User: The target is a DUF1653 domain-containing protein from Burkholderiales.

Target sequence: MMASRSPEDAMQPTPARRYRHYKGGEYEWLCEATYEPDPTVRMTVYRAAANGTVWVRPSAMFHEMVEVDGRQVPRFAPID

Starting minibinder: SIRIFRDKNGNIVVESDKGNRAVVERVKDEPERPVLVATVTKVDGTEIKVVMPPEDEALLIAILANLLQ

Structure prediction before any mutation:
């Protein structure tokens, strides 16, 4: 039986599980894995909502800001 | 075993004798960053796309060769 909820538990957000690519596509974040040949690199695994294709890229590239029309926007922005 | 060759479009192909296959393409990851995209197609129909910087081509090929064995 779990103990009563504490304020810290209520304040710990679950990492975002859905993202919108700056071009409009929606993706589901699946997991993050360590890149074994260089363990300082993390890889993000995600799935396209439109067709179910699974994608993998370095987490730094997944979370980076990109310039679109003179504005800095996230490549993938959280949507939940 | 693993076969590595270029297809008619110049893309690098990594292919196992188990029927798993990856095709590595050089594309732009908008806006304006060149990347490698490896499309892995497994025998069970699974399709996975791996995005890597272009400087990691040899490493990506090595990873795919090990993954697809």
């Amino acid at each position: 039986m779990m103990a009563s909820r504490s304020p810290e538990d209520a304040m710990q957000p679950t990492p975002a599980r859905r993202y919108r690519h700056y071009k409009g596509g929606e993706y589901e974040w699946l997991c993050e894995a360590t890149y074994e040949p260089d363990p300082t690199v993390r890889m993000t695994v995600y799935r396209a909502a439109a067709n179910g294709t699974v994608w993998v890229r370095p987490s730094a590239m997944f979370h980076e800001m990109v310039e679109v029309d003179g504005r800095q926007v996230p490549r993938f922005a959280p949507i939940d | 075993s693993i076969r590595i060759f270029r297809d008619k479009n110049g893309n690098i192909v990594v292919e196992s004798d188990k029927g798993n296959r990856a095709v590595v393409e050089r594309v732009k990851d908008e806006p304006e960053r060149p990347v490698l995209v490896a499309t892995v197609t497994k025998v069970d129909g699974t399709e996975i796309k791996v995005v890597m910087p272009p400087e990691d081509e040899a490493l990506l090929i090595a990873i795919l060769a090990n993954l697809l064995q």

What is the binding site like?

Reply: The structures and binding outcomes here all come from computation, not experiment. The site centres on a target strand, whose Val54 and Val56 form backbone hydrogen bonds with the binder's fifth strand at Lys49 and Val51. A binder loop carrying Asp29, Glu30 and Pro31 meets target Tyr22, Lys23, Arg57, Val66 and Arg75, while Leu59 and Ile63 of the binder's helix rest against target Tyr35.

User: Does P31W/V50I/V51F hold the target more firmly than the starting design?

Reply: No, less firmly, by prediction. Binder Pro31 originally lies against target Tyr22 and Val66, binder Val50 grazes target Val56, and binder Val51 fits against target Trp55 and Arg57. Larger side chains may crowd these spots, but the variant cannot be placed reliably, so the cause is uncertain.

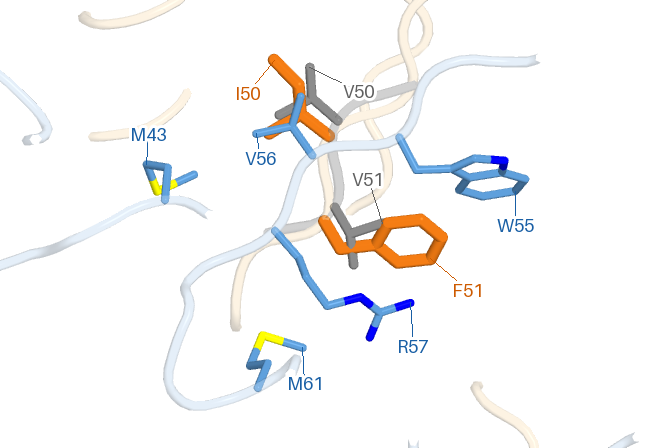
V51F and V50I near target Trp55, Val56 and Arg57, with old side chains gray, new ones orange and target residues blue. The close-ups each come from a single predicted structure, whose polar contacts are dashed; a bond that most other predictions lack is treated as absent in the text.

User: Would P31Q/I48F/K49H/V51T make the binder better?

Reply: Probably not; it looks worse. Besides the loop proline and the lightly engaged Ile48, it replaces the binder's strand-pairing Lys49 and Val51, which both lean on target Trp55. Losing that packing could matter, though no dependable complex emerges to show it.

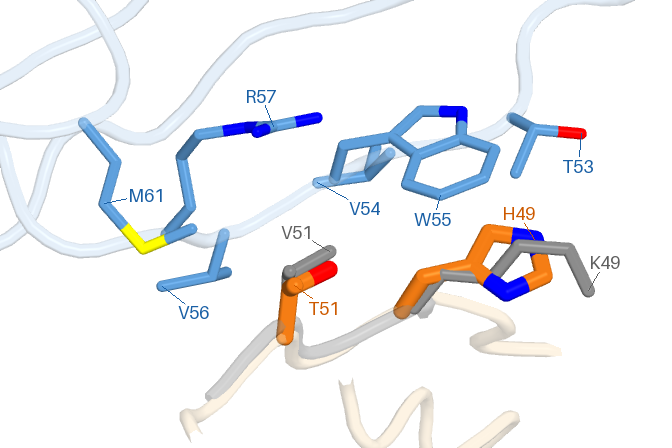
K49H and V51T, overlaid on the earlier pose, beside target Thr53 through Arg57.

User: What is the expected outcome of D29H/E30S/I48L/V51L?

Reply: Binding is predicted to be impaired, so the starting design remains the current lead. Binder Asp29 forms salt bridges with target Arg57 and Arg75, and binder Glu30 with target Lys23. Removing both acids plausibly suits this basic patch poorly, but the strand changes too, and the new contacts are uncertain.

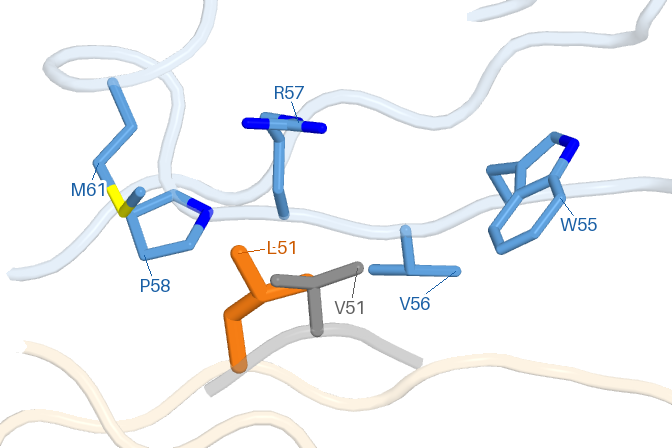
V51L beside target Trp55, Arg57 and Met61.

User: I'm curious whether D29E/V35I/A62S/N66Y binds more firmly than the current lead.

Reply: Yes, far more firmly in the prediction, and all four mutations carry forward. Binder Glu29 keeps the bridges to target Arg57 and Arg75 and adds packing against the latter, although it approaches the target's acidic Glu64. In the binder's fourth strand, Ile35 engages target Met61 less than valine does, and binder helix residues Ser62 and Tyr66 make no lasting contact. No single mutation can take the credit.

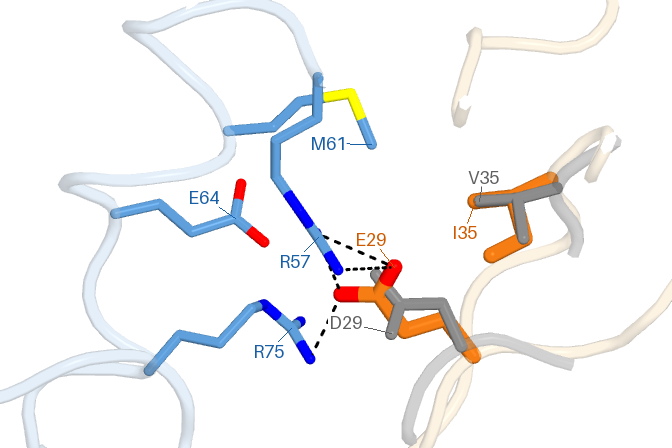
D29E and V35I with target Arg57, Met61, Glu64 and Arg75.

User: Would E29Q/E47P/V51E be an improvement?

Reply: Probably not; it looks far worse, with no trustworthy placement. The binder loses the charge that pairs with target Arg57 and Arg75, gains a proline that may distort its fifth strand, and puts an acid where valine meets target Trp55. Any of these could contribute.

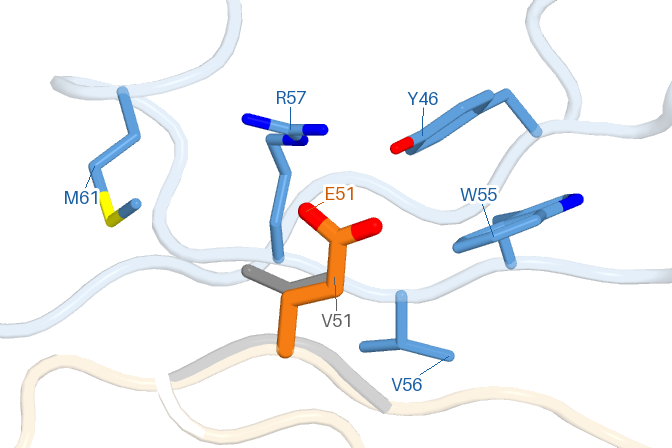
V51E, overlaid on the earlier pose, near target Trp55, Arg57 and Met61.

User: How should E47Q compare with the current lead?

Reply: Predicted binding is comparable, and the mutation is not kept. Either side chain at this binder strand position only brushes target Thr53 and Val54, suggesting that its charge matters little. Contacts in the binder loop rearrange without apparent benefit.

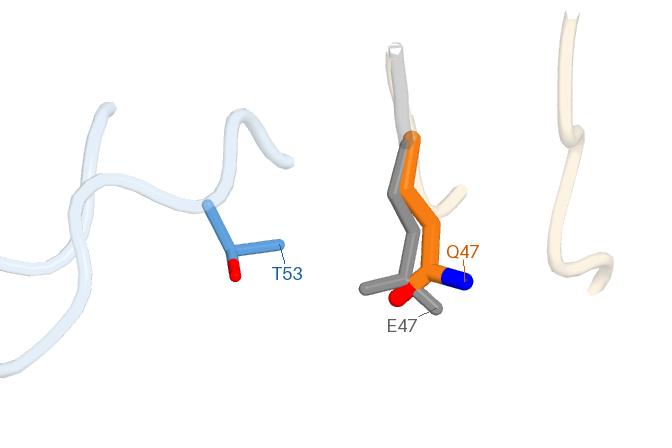
E47Q beside target Thr53.

User: Does E29D/K49I/V50L/M52Y give a firmer hold?

Reply: No, the modelled hold is far weaker. In the current lead, binder Lys49 lies along target Thr53 and Trp55, and binder Met52 against target Pro58. Reshaping three strand residues while shortening the loop acid may spoil the fit, but the new arrangement is unresolved.

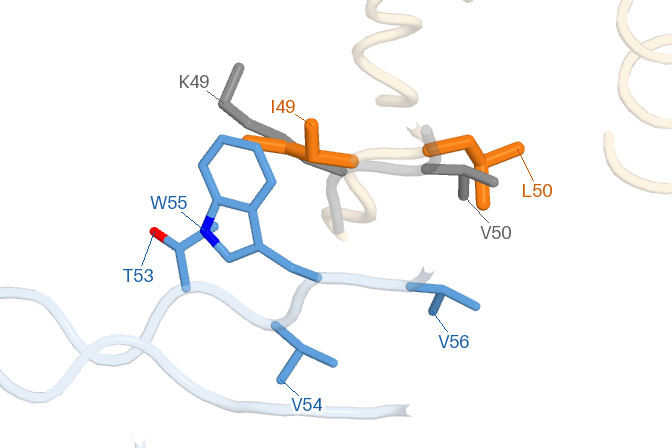
K49I and V50L opposite target Thr53 through Val56.

User: Would E29S alone help?

Reply: Probably not; it looks worse. Binder Ser29 merely grazes target Tyr22 and Arg75, giving up glutamate's salt bridges, and neighbouring binder Glu30 loses its backbone hydrogen bond to target Arg75. This isolated change suggests that charge or reach is useful here.

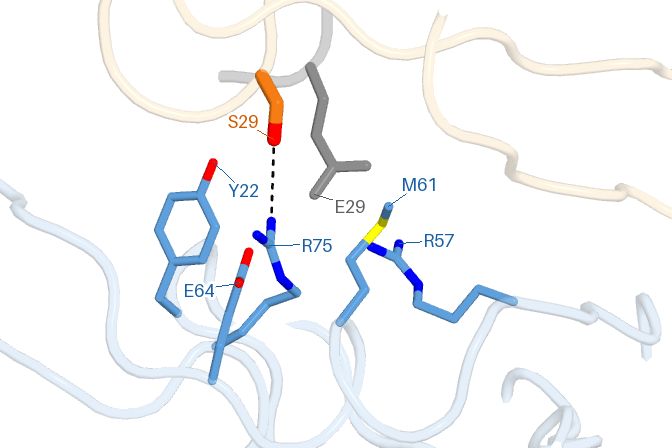
E29S near target Tyr22, Arg57 and Arg75.

User: What is expected of P31M?

Reply: Binding is expected to improve, and this becomes the current lead. Binder Pro31 touches target Val66, whereas Met31 has no consistent partner. Elsewhere, binder Val51, Leu59 and Tyr66 gain packing against target Met61, Val41 and Tyr35, respectively, while binder Glu29 loses its bridge to target Arg57 and leaves target Glu64. Removing the rigid proline may let the interface settle differently.

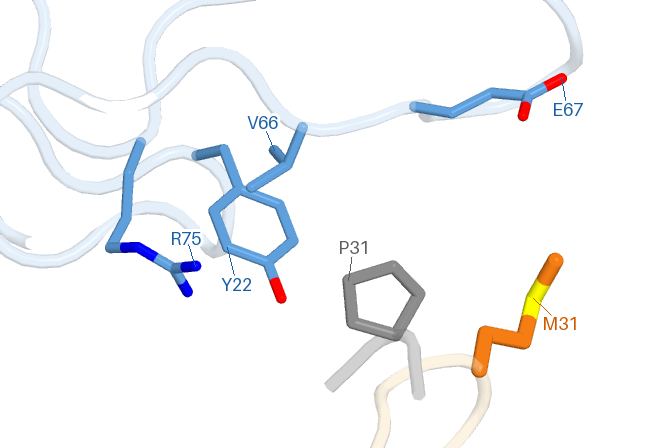
P31M near target Tyr22, Val66, Glu67 and Arg75.

User: Is the target held more firmly with R33K/T41N/P54E/A58E?

Reply: Yes, according to the prediction, and all four are kept. Binder positions 33 and 54 lie in loops, 41 in the fourth strand and 58 in the helix. None consistently touches the target before or after, so contacts do not explain the gain.

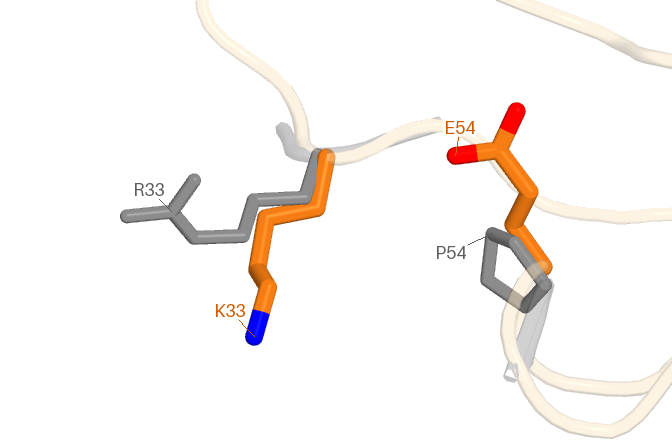
R33K and P54E, with no target residue close enough to draw.

User: Would E47D/K49R/V50A/P53I make a better binder?

Reply: Probably not; it looks far worse. All four mutations fall in the binder's fifth strand, where Lys49 pairs with the target backbone, Val50 rests on target Val56 and Pro53 on target Met61. Alanine offers less surface for packing, and arginine keeps lysine's charge but has a broader tip. The fit may suffer, although the variant's position is too uncertain to say how.

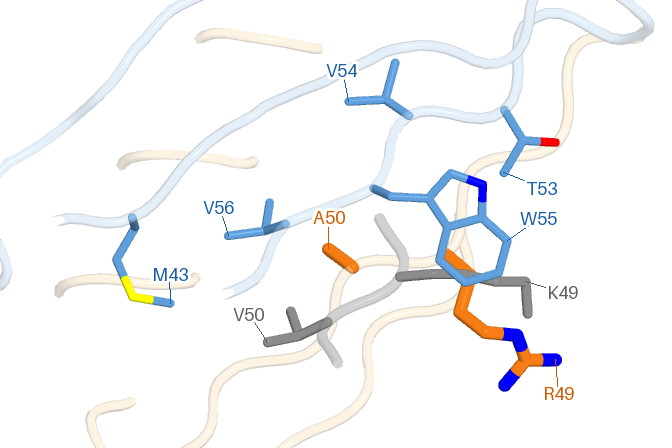
K49R and V50A near target Met43 and Thr53 through Val56.

User: Give me the expected outcome of K28E/K42F/D56K.

Reply: Predicted binding improves, and this variant becomes the current lead. Binder loop positions 28 and 56 and strand position 42 have no stable target contact in either form. Binder Met31 now reaches target Val68, while binder Leu59 leaves target Val41, so the benefit may be indirect.

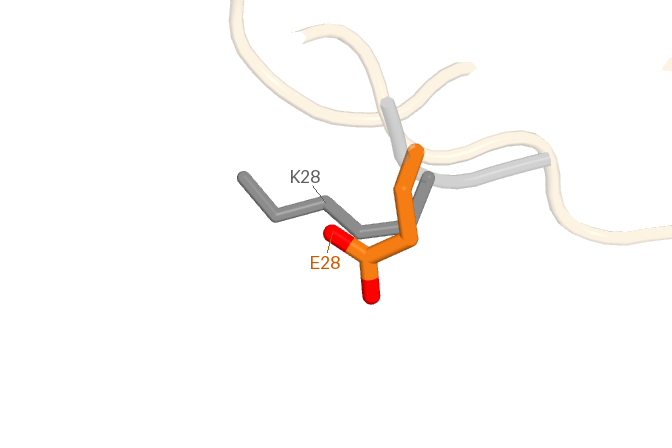
K28E, with no target residue near enough to show.

User: Does S62I leave the target bound more firmly?

Reply: No, far less firmly, as modelled. Serine and isoleucine at this binder helix position both skim target Tyr35. Binder Met31 loses target Val68, and binder Leu59 regains target Val41. A bulky, branched residue might disturb how the helix sits, but these modest changes hardly explain so large a drop.

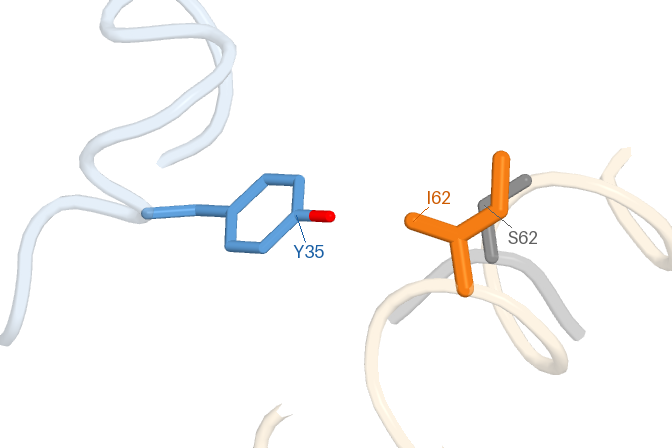
S62I beside target Tyr35.

User: Would E29D/E32R/Y66V improve on the current lead?

Reply: Probably not; it looks much worse. In the current lead, the binder's loop residue Glu32 hydrogen-bonds to target Tyr22 and forms a salt bridge with target Arg75. Binder Tyr66 spans target Tyr35, Glu36 and Pro37, with a hydrogen bond to Glu36. Neither Arg32 nor Val66 of the variant keeps a regular partner, whereas either acid at binder position 29 pairs with target Lys23. The reversed charge and the missing ring are therefore the likelier causes, though their effects cannot be separated.

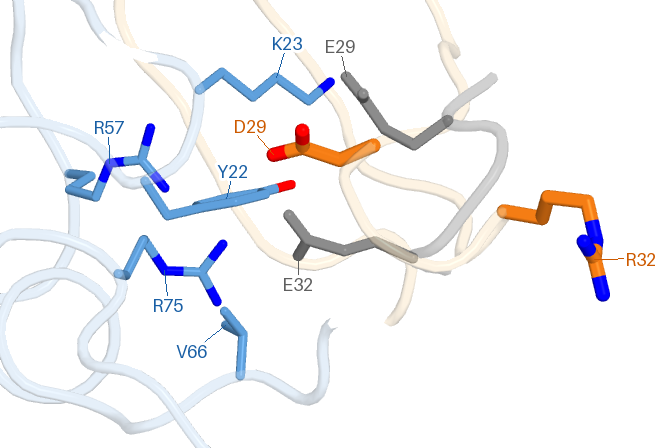
E32R and E29D near target Tyr22, Lys23 and Arg75.

User: What is the prediction for E29P/M31Q/I35V/I48Q?

Reply: Binding is expected to be greatly impaired. Binder Pro29 cannot form glutamate's salt bridge to target Lys23, and polar Gln31 only skims target Glu67, Val68 and Asp69, where methionine nestles against Val68. Binder position 35 still brushes target Met61, and Gln48 keeps isoleucine's contact with target Val54, although binder Lys49 slips off target Thr53. The two loop mutations are plausible contributors, but neither is isolated.

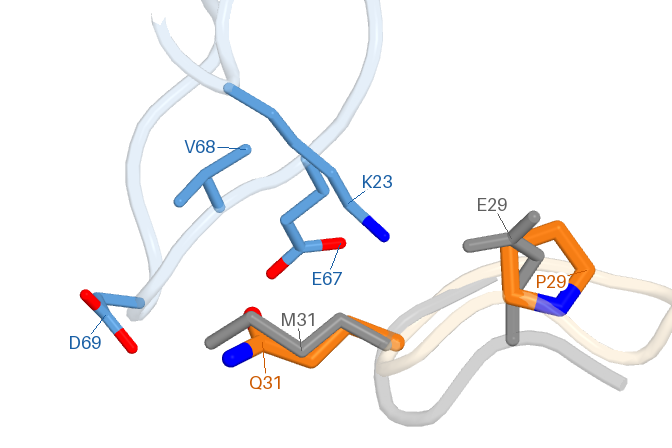
M31Q and E29P with target Lys23, Glu67, Val68 and Asp69.

User: I wonder whether E32R/P53S/I63F/Y66H tightens the hold.

Reply: No, the computed hold is far weaker, and the binder shifts on the target. Binder Arg32 still hydrogen-bonds to target Tyr22, but puts a positive charge beside target Arg75 in place of a salt bridge. Binder Ser53 scarcely reaches target Met61, and His66 loses tyrosine's contacts with target Tyr35 through Pro37. Binder Phe63 keeps target Tyr35 and adds Pro37, which apparently cannot offset the losses.

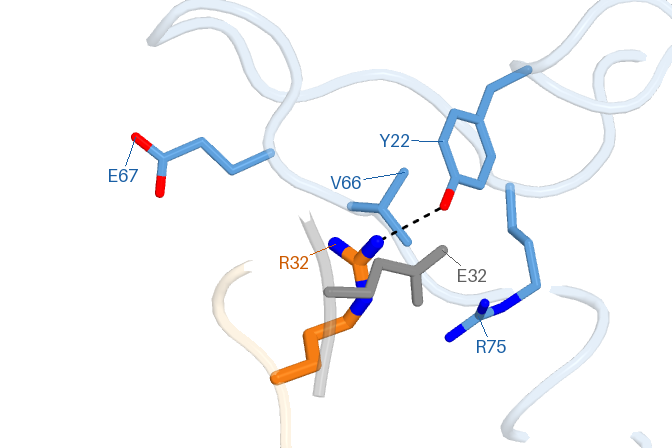
E32R near target Tyr22, Val66, Glu67 and Arg75.

User: Would the binder be better with E29N/I48N/V50L/Y66A?

Reply: Probably not; it looks far worse. It removes the charge facing target Lys23 and the ring covering target Tyr35, Glu36 and Pro37, and alters the binder strand residues that meet target Val54 and Val56. All three parts of the interface may suffer together, but no reliable complex is available to confirm that.

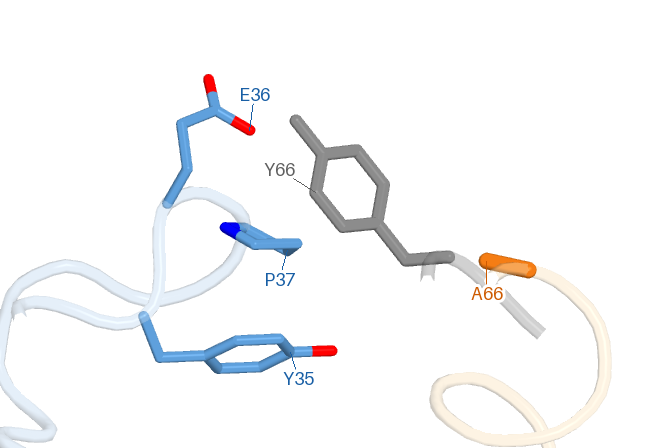
Y66A beside target Tyr35, Glu36 and Pro37.

User: Which design comes out best overall?

Reply: The current lead, which carries K28E/D29E/P31M/R33K/V35I/T41N/K42F/P54E/D56K/A58E/A62S/N66Y. It is predicted to bind far better than the start, and its interface is modelled with confidence.

Final sequence: SIRIFRDKNGNIVVESDKGNRAVVERVEEEMEKPILVATVNFVDGTEIKVVMPEEKEELLISILAYLLQ

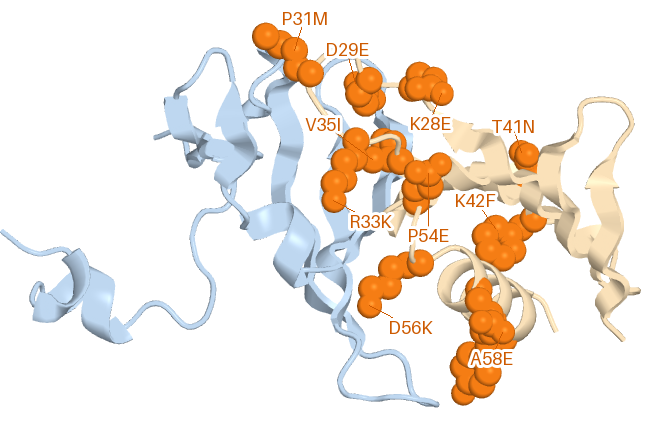
The whole final complex, with the target pale blue, the binder pale orange and side chains that differ from the start as orange spheres.

User: So what does this target want from a binder?

Reply: The predictions favor three patches. At the centre, the binder's original Ile48, Lys49, Val50, Val51, Met52 and Pro53 provide backbone pairing and mostly nonpolar packing along target Thr53 through Pro58 and at Met61. Every variant altering that stretch fares worse, though always with several mutations at once.

In the binder loop, they favor acids at positions 29 and 32, facing target Lys23 and Arg75, and a flexible, hydrophobic methionine at 31 near target Val68. On the binder helix, they favor hydrophobic Ile63 against target Tyr35, a small residue at 62, and a tyrosine at 66 that can both pack and hydrogen-bond at target Tyr35 through Pro37.

Mutations away from the interface can also help, for reasons the contacts leave open. The predictions argue against bulky isoleucine at binder position 62 and against losing the acid at 29. Less directly, they discourage a positive charge at 32, replacing the tyrosine at 66, and reshaping the paired strand.